Mutating a minibinder against a Sulfurihydrogenibium protein

The target was a hemerythrin domain-containing protein from Sulfurihydrogenibium.

Target sequence: MFEKEIEELIDEHKAINKVLKEFEKKLDNFTVLDAENLLNFVLTEVENHAIKEDEIFLPKVLKIYPNYDAESFSFAHSTIREEADYLKQAIKDVNLGKSKEDILKTYAKKLIRMIYDHFLEEENFFFPDIKRIKEKDGKYIMEEIDLKEEKEWL

Starting binder sequence: MSELIELFERFLENGKSRKLFAEVMEAIKNSSREELEELLKLVEEALKYIEDNYSKSNKKNRKKLYFLIYKLFDIEIYILEKLQKQ

Computed backbone of the complex, before any changes:
Amino acid sequence: MFEKEIEELIDEHKAINKVLKEFEKKLDNFTVLDAENLLNFVLTEVENHAIKEDEIFLPKVLKIYPNYDAESFSFAHSTIREEADYLKQAIKDVNLGKSKEDILKTYAKKLIRMIYDHFLEEENFFFPDIKRIKEKDGKYIMEEIDLKEEKEWL
Amino acid sequence: MSELIELFERFLENGKSRKLFAEVMEAIKNSSREELEELLKLVEEALKYIEDNYSKSNKKNRKKLYFLIYKLFDIEIYILEKLQKQ
């Protein structure tokens, strides 16, 4: 169920990951401008992706399967926002002369890793579960997984 | 040698322990510049080790390494903040 919507969300993950990999290449010489550009990307493109999941995709899932644990699905979105706020504050502290620029790469590494891990969790855990939602006897159920197909992720 | 380093090594062995994490963070507050520079080096070495070995680890160890890596980022940030005020 939802195979087309999930494919589009995974394509967005790939596009976002491609940009994040470019920021990773800059980490050895990470400037305040690089950090500002990363923050802007996260607050726009990554945030817009999260809003699409929380405000468009998940309501469609909940309409047919109200018992779906949407809170667990969305949890990482709040954590990413919180870490983006920490990066924002770190940038402000550097611009005010309260901190040295070299701390920004550690904030960036953490934020980038959180985004990668969240996308992997969605692709390896949440999206497969949602695909198993099927109509049976006039109601929607989640089909069992074959234990031999248990995935290794993270 | 230092109590800070011994505590950090115990934390690495028990990376899910919130108590040991809190003890490391508290010990950092009172540590000398020399101790913090040594710890920073060890934190960076631990992060590199995890990065190099994450995909090779079994599922149980990958979950352990996952929790550990985020606490190591927090420790590194805290050390850097302390060193910058000296």

Every structure and every change in binding described here was predicted by computer, and none was measured at the bench.

With asparagine in place of Ser57, in a binder loop, predicted binding was improved. Neither residue held a steady contact with the target, but the binder settled differently. Its Tyr54 left the target's Leu154 and hydrogen-bonded to Asp117, while its Lys59 and Glu81 came to rest against the target's Asn124 and Ile103, respectively. Salt bridges to the target's Glu150 and Glu152 were lost. The benefit was presumably indirect, and this mutant became the baseline.

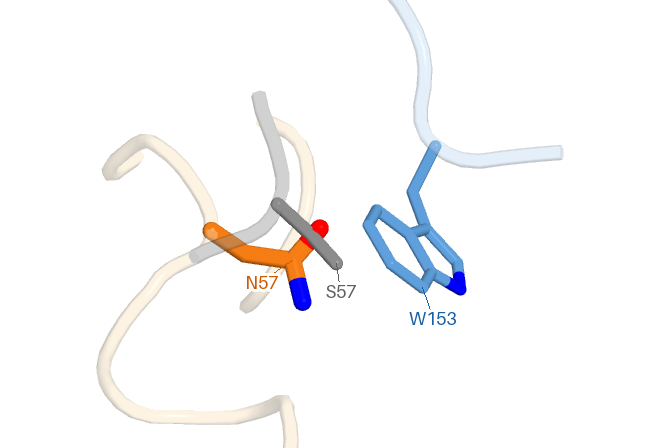
Asparagine in place of Ser57 near the target's Trp153, with the old binder laid onto the new pose, the old side chain gray, the new one orange and target residues blue. The close-ups each come from a single predicted structure, whose polar contacts are dashed; the description keeps to bonds found in a majority of the models.

Alanine in place of Ile50, in the binder's third helix, gave a poorer predicted binder. Neither side chain engaged the target, yet the pose moved, and the new contacts of binder residues Tyr54, Lys59 and Glu81 disappeared. The larger isoleucine may have supported the binder's own fold.

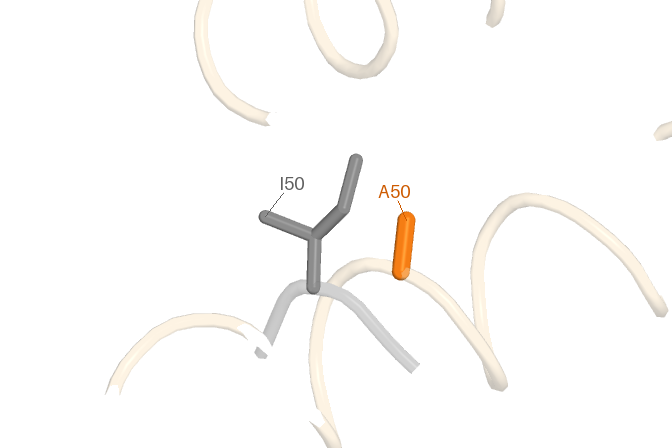
Alanine in place of Ile50, with no target residue close enough to draw.

Glutamine in place of Asn53, in the same helix, was strongly disfavored by the calculation. The mutation only lengthened an amide side chain, and neither version made lasting contact with the target. The binder's Tyr54 and Lys59 lost their partners and its Tyr70 gained contacts, but this hardly explained so large a drop.

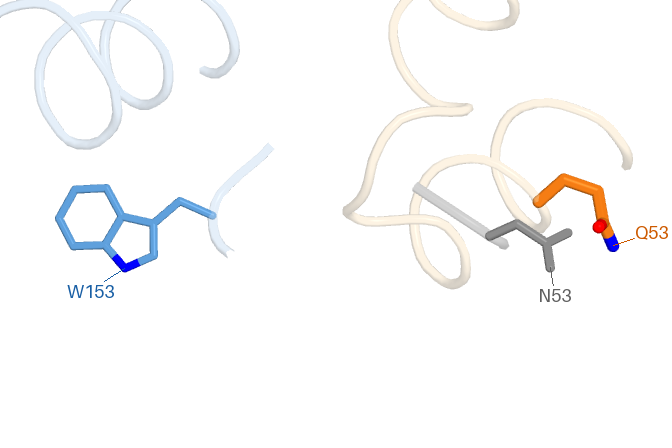
Glutamine in place of Asn53, with the target's Trp153.

With methionine in place of Ile77, in the binder's fourth helix, predicted affinity was much lower. Isoleucine had nestled against the target's Thr106 and Tyr107, whereas the mutant could not be placed reliably on the target. Methionine is also hydrophobic, but it is longer, unbranched and more flexible, so shape probably mattered here.

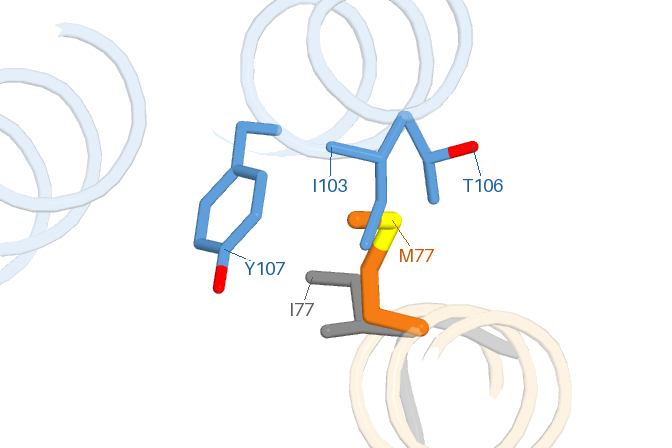
Methionine in place of Ile77, laid onto the earlier pose, with the target's Ile103, Thr106 and Tyr107.

Threonine in place of Ile69, also in the fourth helix, came out far behind in the prediction. Both residues merely grazed the target's Arg113, but the binder shifted, and its Tyr54, Lys59 and Glu81 lost contacts. A smaller, polar side chain may have weakened the packing that held this helix in position.

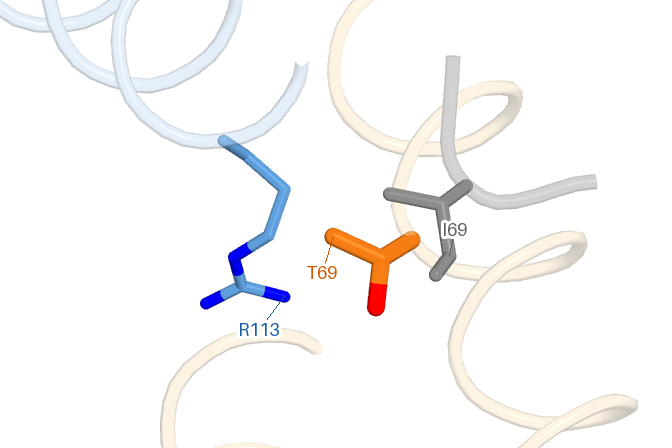
Threonine in place of Ile69, with the target's Arg113.

Threonine in place of the binder's Ile77 sharply reduced predicted binding. No dependable pose emerged to replace the packing on the target's Thr106 and Tyr107. Threonine branches near the backbone as isoleucine does, but it is smaller and carries a hydroxyl, suggesting that branching without hydrophobic bulk was not enough.

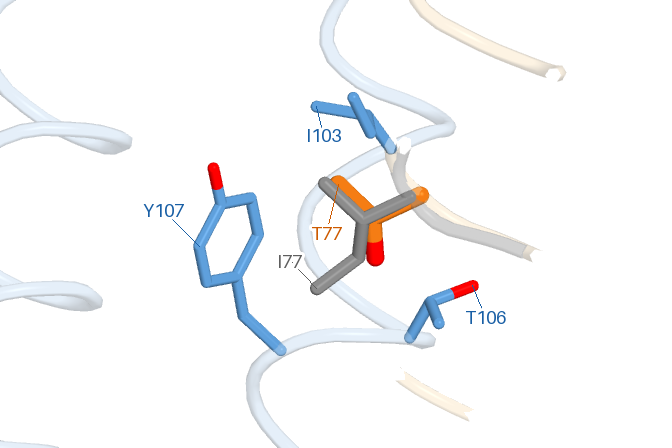
Threonine in place of Ile77, laid onto the earlier pose, with the target's Ile103, Thr106 and Tyr107.

Tryptophan in place of Gln84, at the end of the binder's fourth helix, left predicted binding essentially unchanged. Glutamine had hydrogen-bonded to Ser99 and leaned on Lys100 in a target loop. Tryptophan lay along that loop from Lys98 to Lys100 and hydrogen-bonded to the backbone of Lys98. Elsewhere, the binder's Arg62 gained a salt bridge to the target's Glu121, while binder residues Tyr54 and Lys59 lost contacts. These exchanges seemed to cancel, and the baseline kept glutamine.

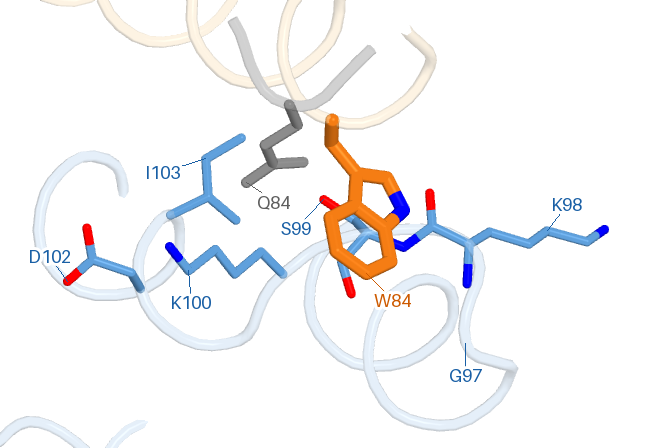
Tryptophan in place of Gln84, with target residues including Lys98, Ser99 and Lys100.

Asparagine in place of Asp74, midway along the binder's fourth helix, made a much poorer predicted binder. Aspartate had formed a salt bridge with the target's Lys110, and asparagine offered only a hydrogen bond. Since the two are nearly the same size, the missing negative charge was a likely cause.

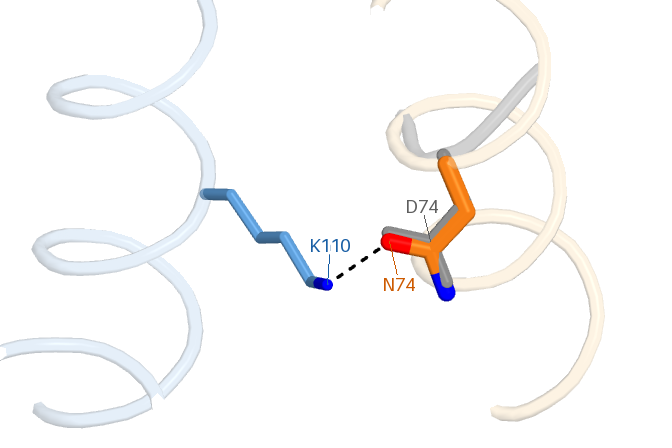
Asparagine in place of Asp74, with the target's Lys110.

For proline in place of the binder's Ile77, predicted affinity was far lower. The fit against the target's Thr106 and Tyr107 gave way to an uncertain placement of the whole binder. Proline lacks isoleucine's reach and cannot donate a backbone hydrogen bond, so it may also have distorted the helix.

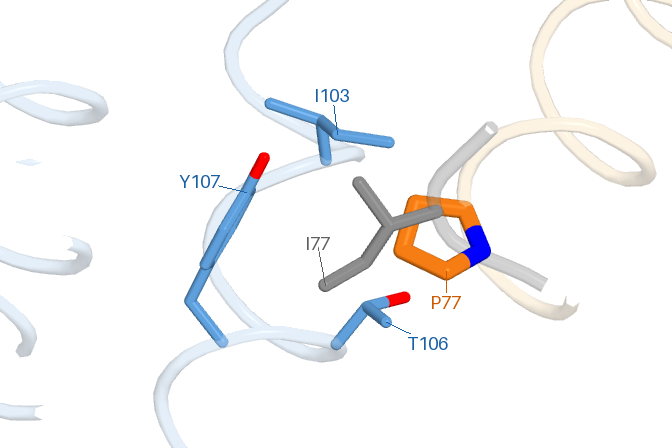
Proline in place of Ile77, with the target's Ile103, Thr106 and Tyr107.

Lysine in place of Tyr54, in the binder's third helix, came out ahead in the prediction. Tyrosine had hydrogen-bonded to the target's Asp117, while lysine only brushed Leu154. The gains lay elsewhere: the binder's Glu51 formed a salt bridge with the target's Arg113, its Arg62 packed against the target's Phe125, and its Tyr66 hydrogen-bonded to the target's Glu121. The binder's Lys59 left the target's Asn124. Removing the bulky ring may have let nearby side chains settle more favorably. This mutant, which retained Asn57, became the baseline.

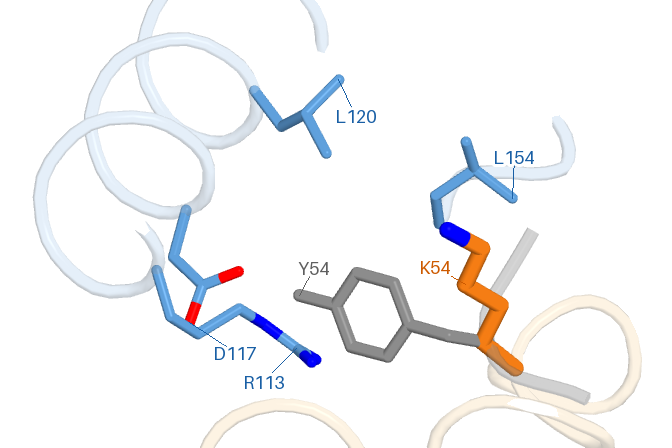
Lysine in place of Tyr54, with the target's Arg113, Asp117, Leu120 and Leu154.

With phenylalanine in place of Arg62, early in the binder's fourth helix, predicted binding was greatly reduced. Arginine had lain against the target's Glu121, Phe125 and Trp153 while forming a salt bridge with Glu121. Phenylalanine packed against the target's Leu120, Glu121 and Phe125 but had no charge to offer. The binder's Tyr66 also lost its hold on that glutamate, and its Glu76 lost a hydrogen bond to the target's Thr106. Aromatic packing apparently could not replace the charge pairing.

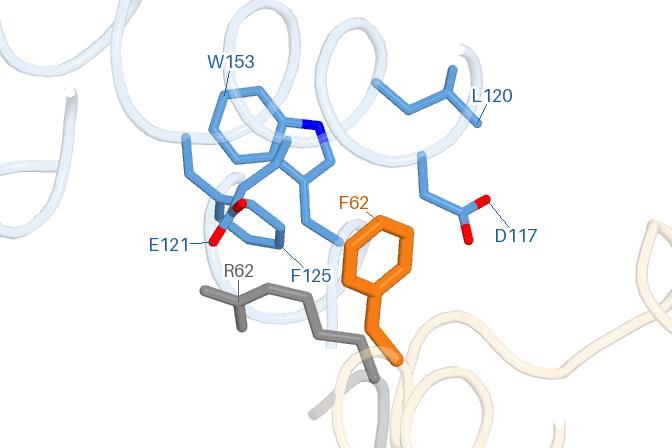
Phenylalanine in place of Arg62, with target residues including Leu120, Glu121, Phe125 and Trp153.

The calculation heavily disfavored aspartate in place of the binder's Ile77. It found no convincing arrangement of the complex, as with the other replacements here. Putting a short, charged group against the target's Thr106 and Tyr107 would mean stripping water from it, probably with little in return.

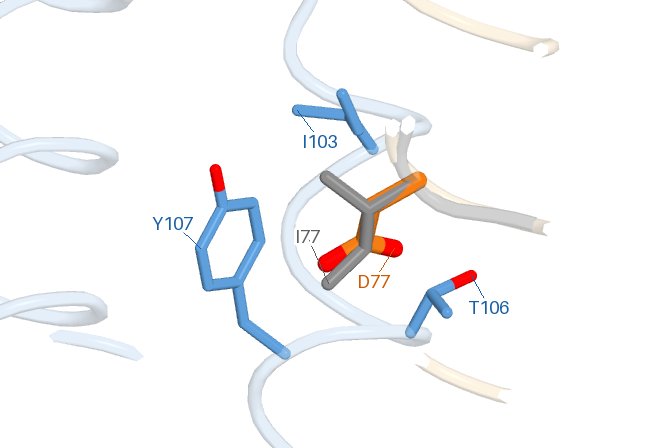
Aspartate in place of Ile77, laid onto the earlier pose, with the target's Ile103, Thr106 and Tyr107.

Tyrosine in place of Phe73, in the binder's fourth helix, made no real difference to predicted affinity. Either ring rested on the target's Lys109 and Lys110, whose long hydrocarbon stems can offer a packing surface despite their charged tips. The added hydroxyl found no partner on the target, and phenylalanine stayed.

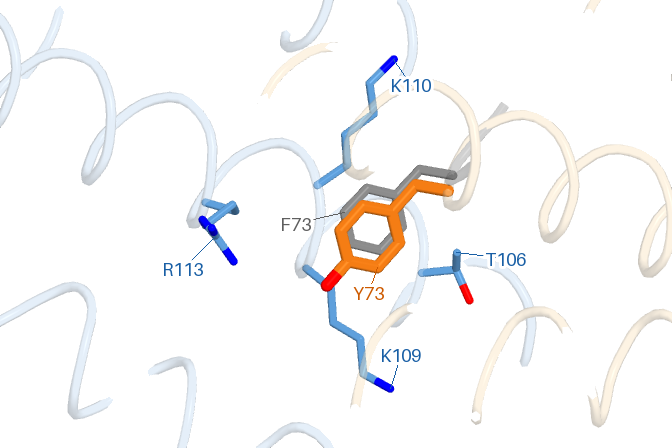
Tyrosine in place of Phe73, with the target's Thr106, Lys109, Lys110 and Arg113.

Phenylalanine in place of Tyr70, one turn earlier in that helix, fell well behind the baseline in the prediction. Tyrosine had packed on the target's Met114 and hydrogen-bonded to Asp117. Phenylalanine touched the target's Lys110, Arg113 and Met114, but the hydrogen bond was gone. The binder's Tyr66 and Ile69 also lost contacts, and its Lys54 ended up near the like charge of the target's Arg113. The hydroxyl therefore seemed to anchor this part of the interface.

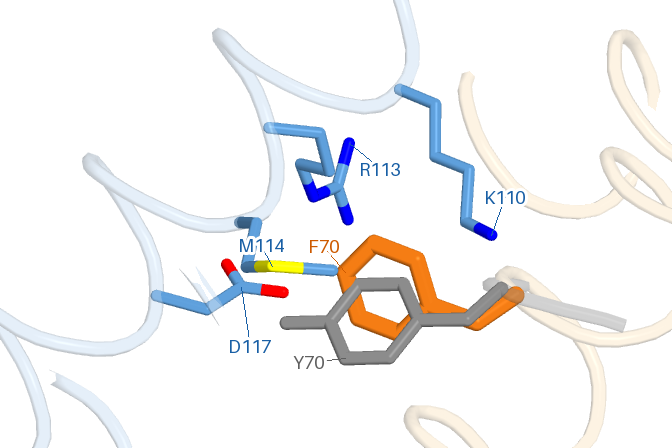
Phenylalanine in place of Tyr70, with the target's Lys110, Arg113, Met114 and Asp117.

Predicted binding stayed about level with arginine in place of Asn58, in the loop before the binder's fourth helix. Neither residue made a persistent contact with the target, so the added charge apparently had nothing to pair with. The mutation was not kept.

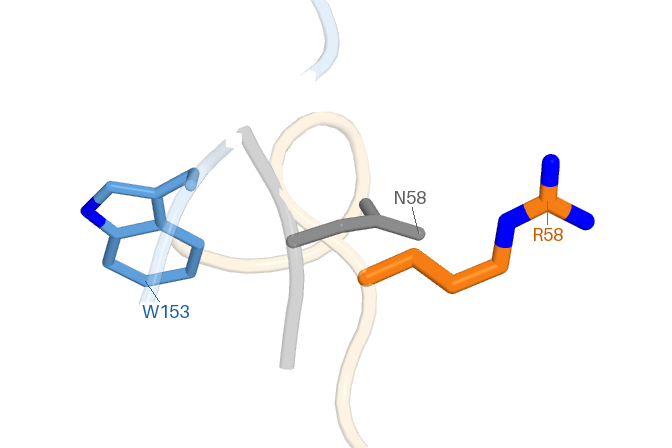
Arginine in place of Asn58, with the target's Trp153.

Glutamate in place of the binder's Asp74 lowered predicted affinity substantially. The salt bridge to the target's Lys110 survived, so the contacts did not account for the drop. Taken with the asparagine mutant, this suggested that the position needed both a negative charge and aspartate's short reach.

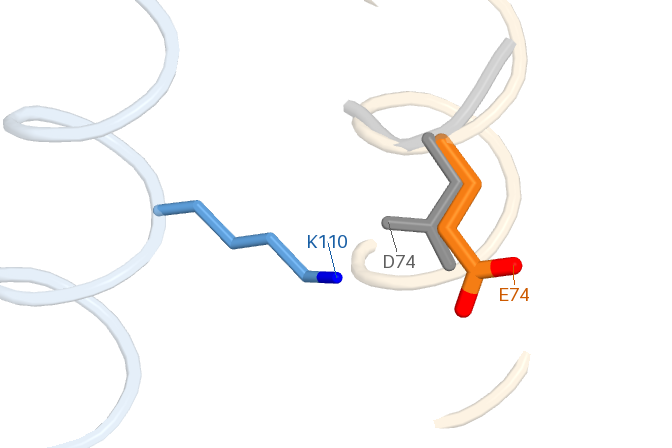
Glutamate in place of Asp74, with the target's Lys110.

The mutant with phenylalanine in place of Leu80, late in the binder's fourth helix, was a poorer predicted binder. Both side chains packed against the target's Ile103. The binder's Phe73 gained contact with the target's Thr106, but its Glu81 lost a hydrogen bond to the target's Tyr107. The larger, rigid ring may have disturbed the neighboring fit.

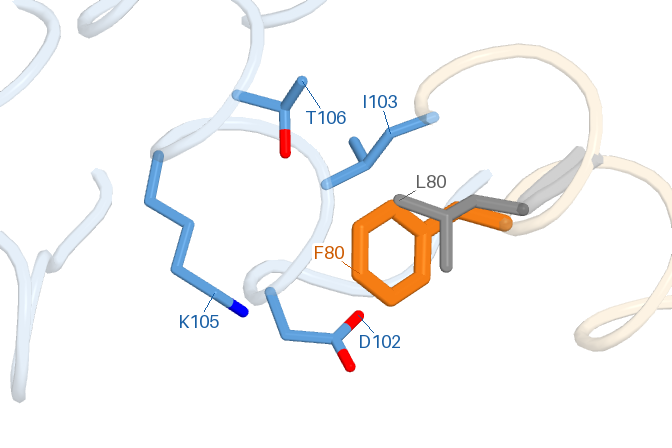
Phenylalanine in place of Leu80, with the target's Asp102, Ile103, Lys105 and Thr106.

Leucine in place of Glu76, on the same helix, was neither favored nor disfavored by the calculation. Glutamate had both packed against and hydrogen-bonded to the target's Thr106. Leucine kept only the packing, while the binder's Leu80 now reached that threonine too. Extra nonpolar contact may have offset the lost bond, and the baseline retained glutamate.

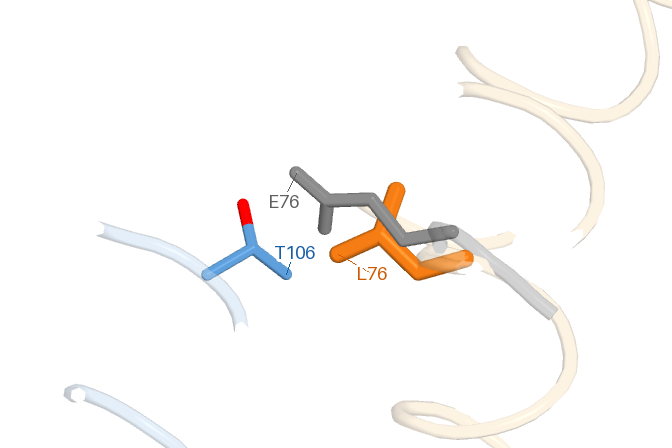
Leucine in place of Glu76, with the target's Thr106.

Leucine in place of the binder's Arg62 led to much weaker predicted binding. It touched the target's Trp153 but gave up both the packing on Glu121 and Phe125 and the salt bridge. As with phenylalanine here, binder residues Tyr66 and Glu76 lost hydrogen bonds, reinforcing the inference that this site needed a long, positively charged side chain.

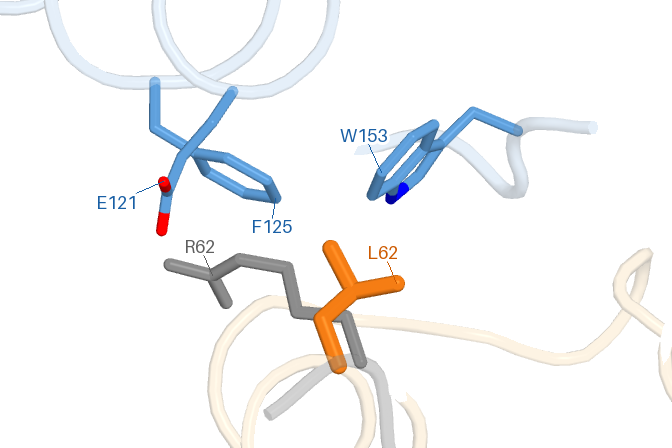
Leucine in place of Arg62, with the target's Glu121, Phe125 and Trp153.

The best design overall carried asparagine in place of Ser57 and lysine in place of Tyr54. It was a far better predicted binder than the starting design, with a confidently modelled interface, although neither new side chain gripped the target itself.

Final binder sequence: MSELIELFERFLENGKSRKLFAEVMEAIKNSSREELEELLKLVEEALKYIEDNKSKNNKKNRKKLYFLIYKLFDIEIYILEKLQKQ

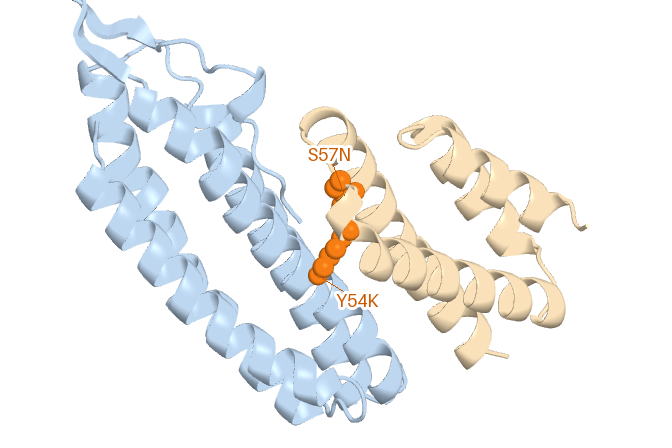
The whole final complex, with the target pale blue, the binder pale orange and the side chains that differ from the start as orange spheres.

Against this target, the predictions favored an interface carried mainly by the binder's fourth helix. They called for a branched, hydrophobic isoleucine at binder position 77 against the target's Thr106 and Tyr107, and a short, acidic aspartate at 74 facing the target's Lys110. They also favored tyrosine at binder position 70, bonding to the target's Asp117, and arginine at 62, pairing with the target's Glu121 beside Phe125 and Trp153. Leucine suited binder position 80, against the target's Ile103, better than phenylalanine did. Binder position 73 accepted either ring tried, and positions 58, 76 and 84 each tolerated a very different side chain.

Away from these anchors, the predictions favored the binder's Asn57 and Lys54 and the retention of its Ile50, Asn53 and Ile69, despite little direct contact. The changes they warned against most were removing the charge at binder position 62 or 74, lengthening the side chain at 53 or 74, dropping the hydroxyl at 70, putting threonine at 69, and giving up the isoleucine at 77.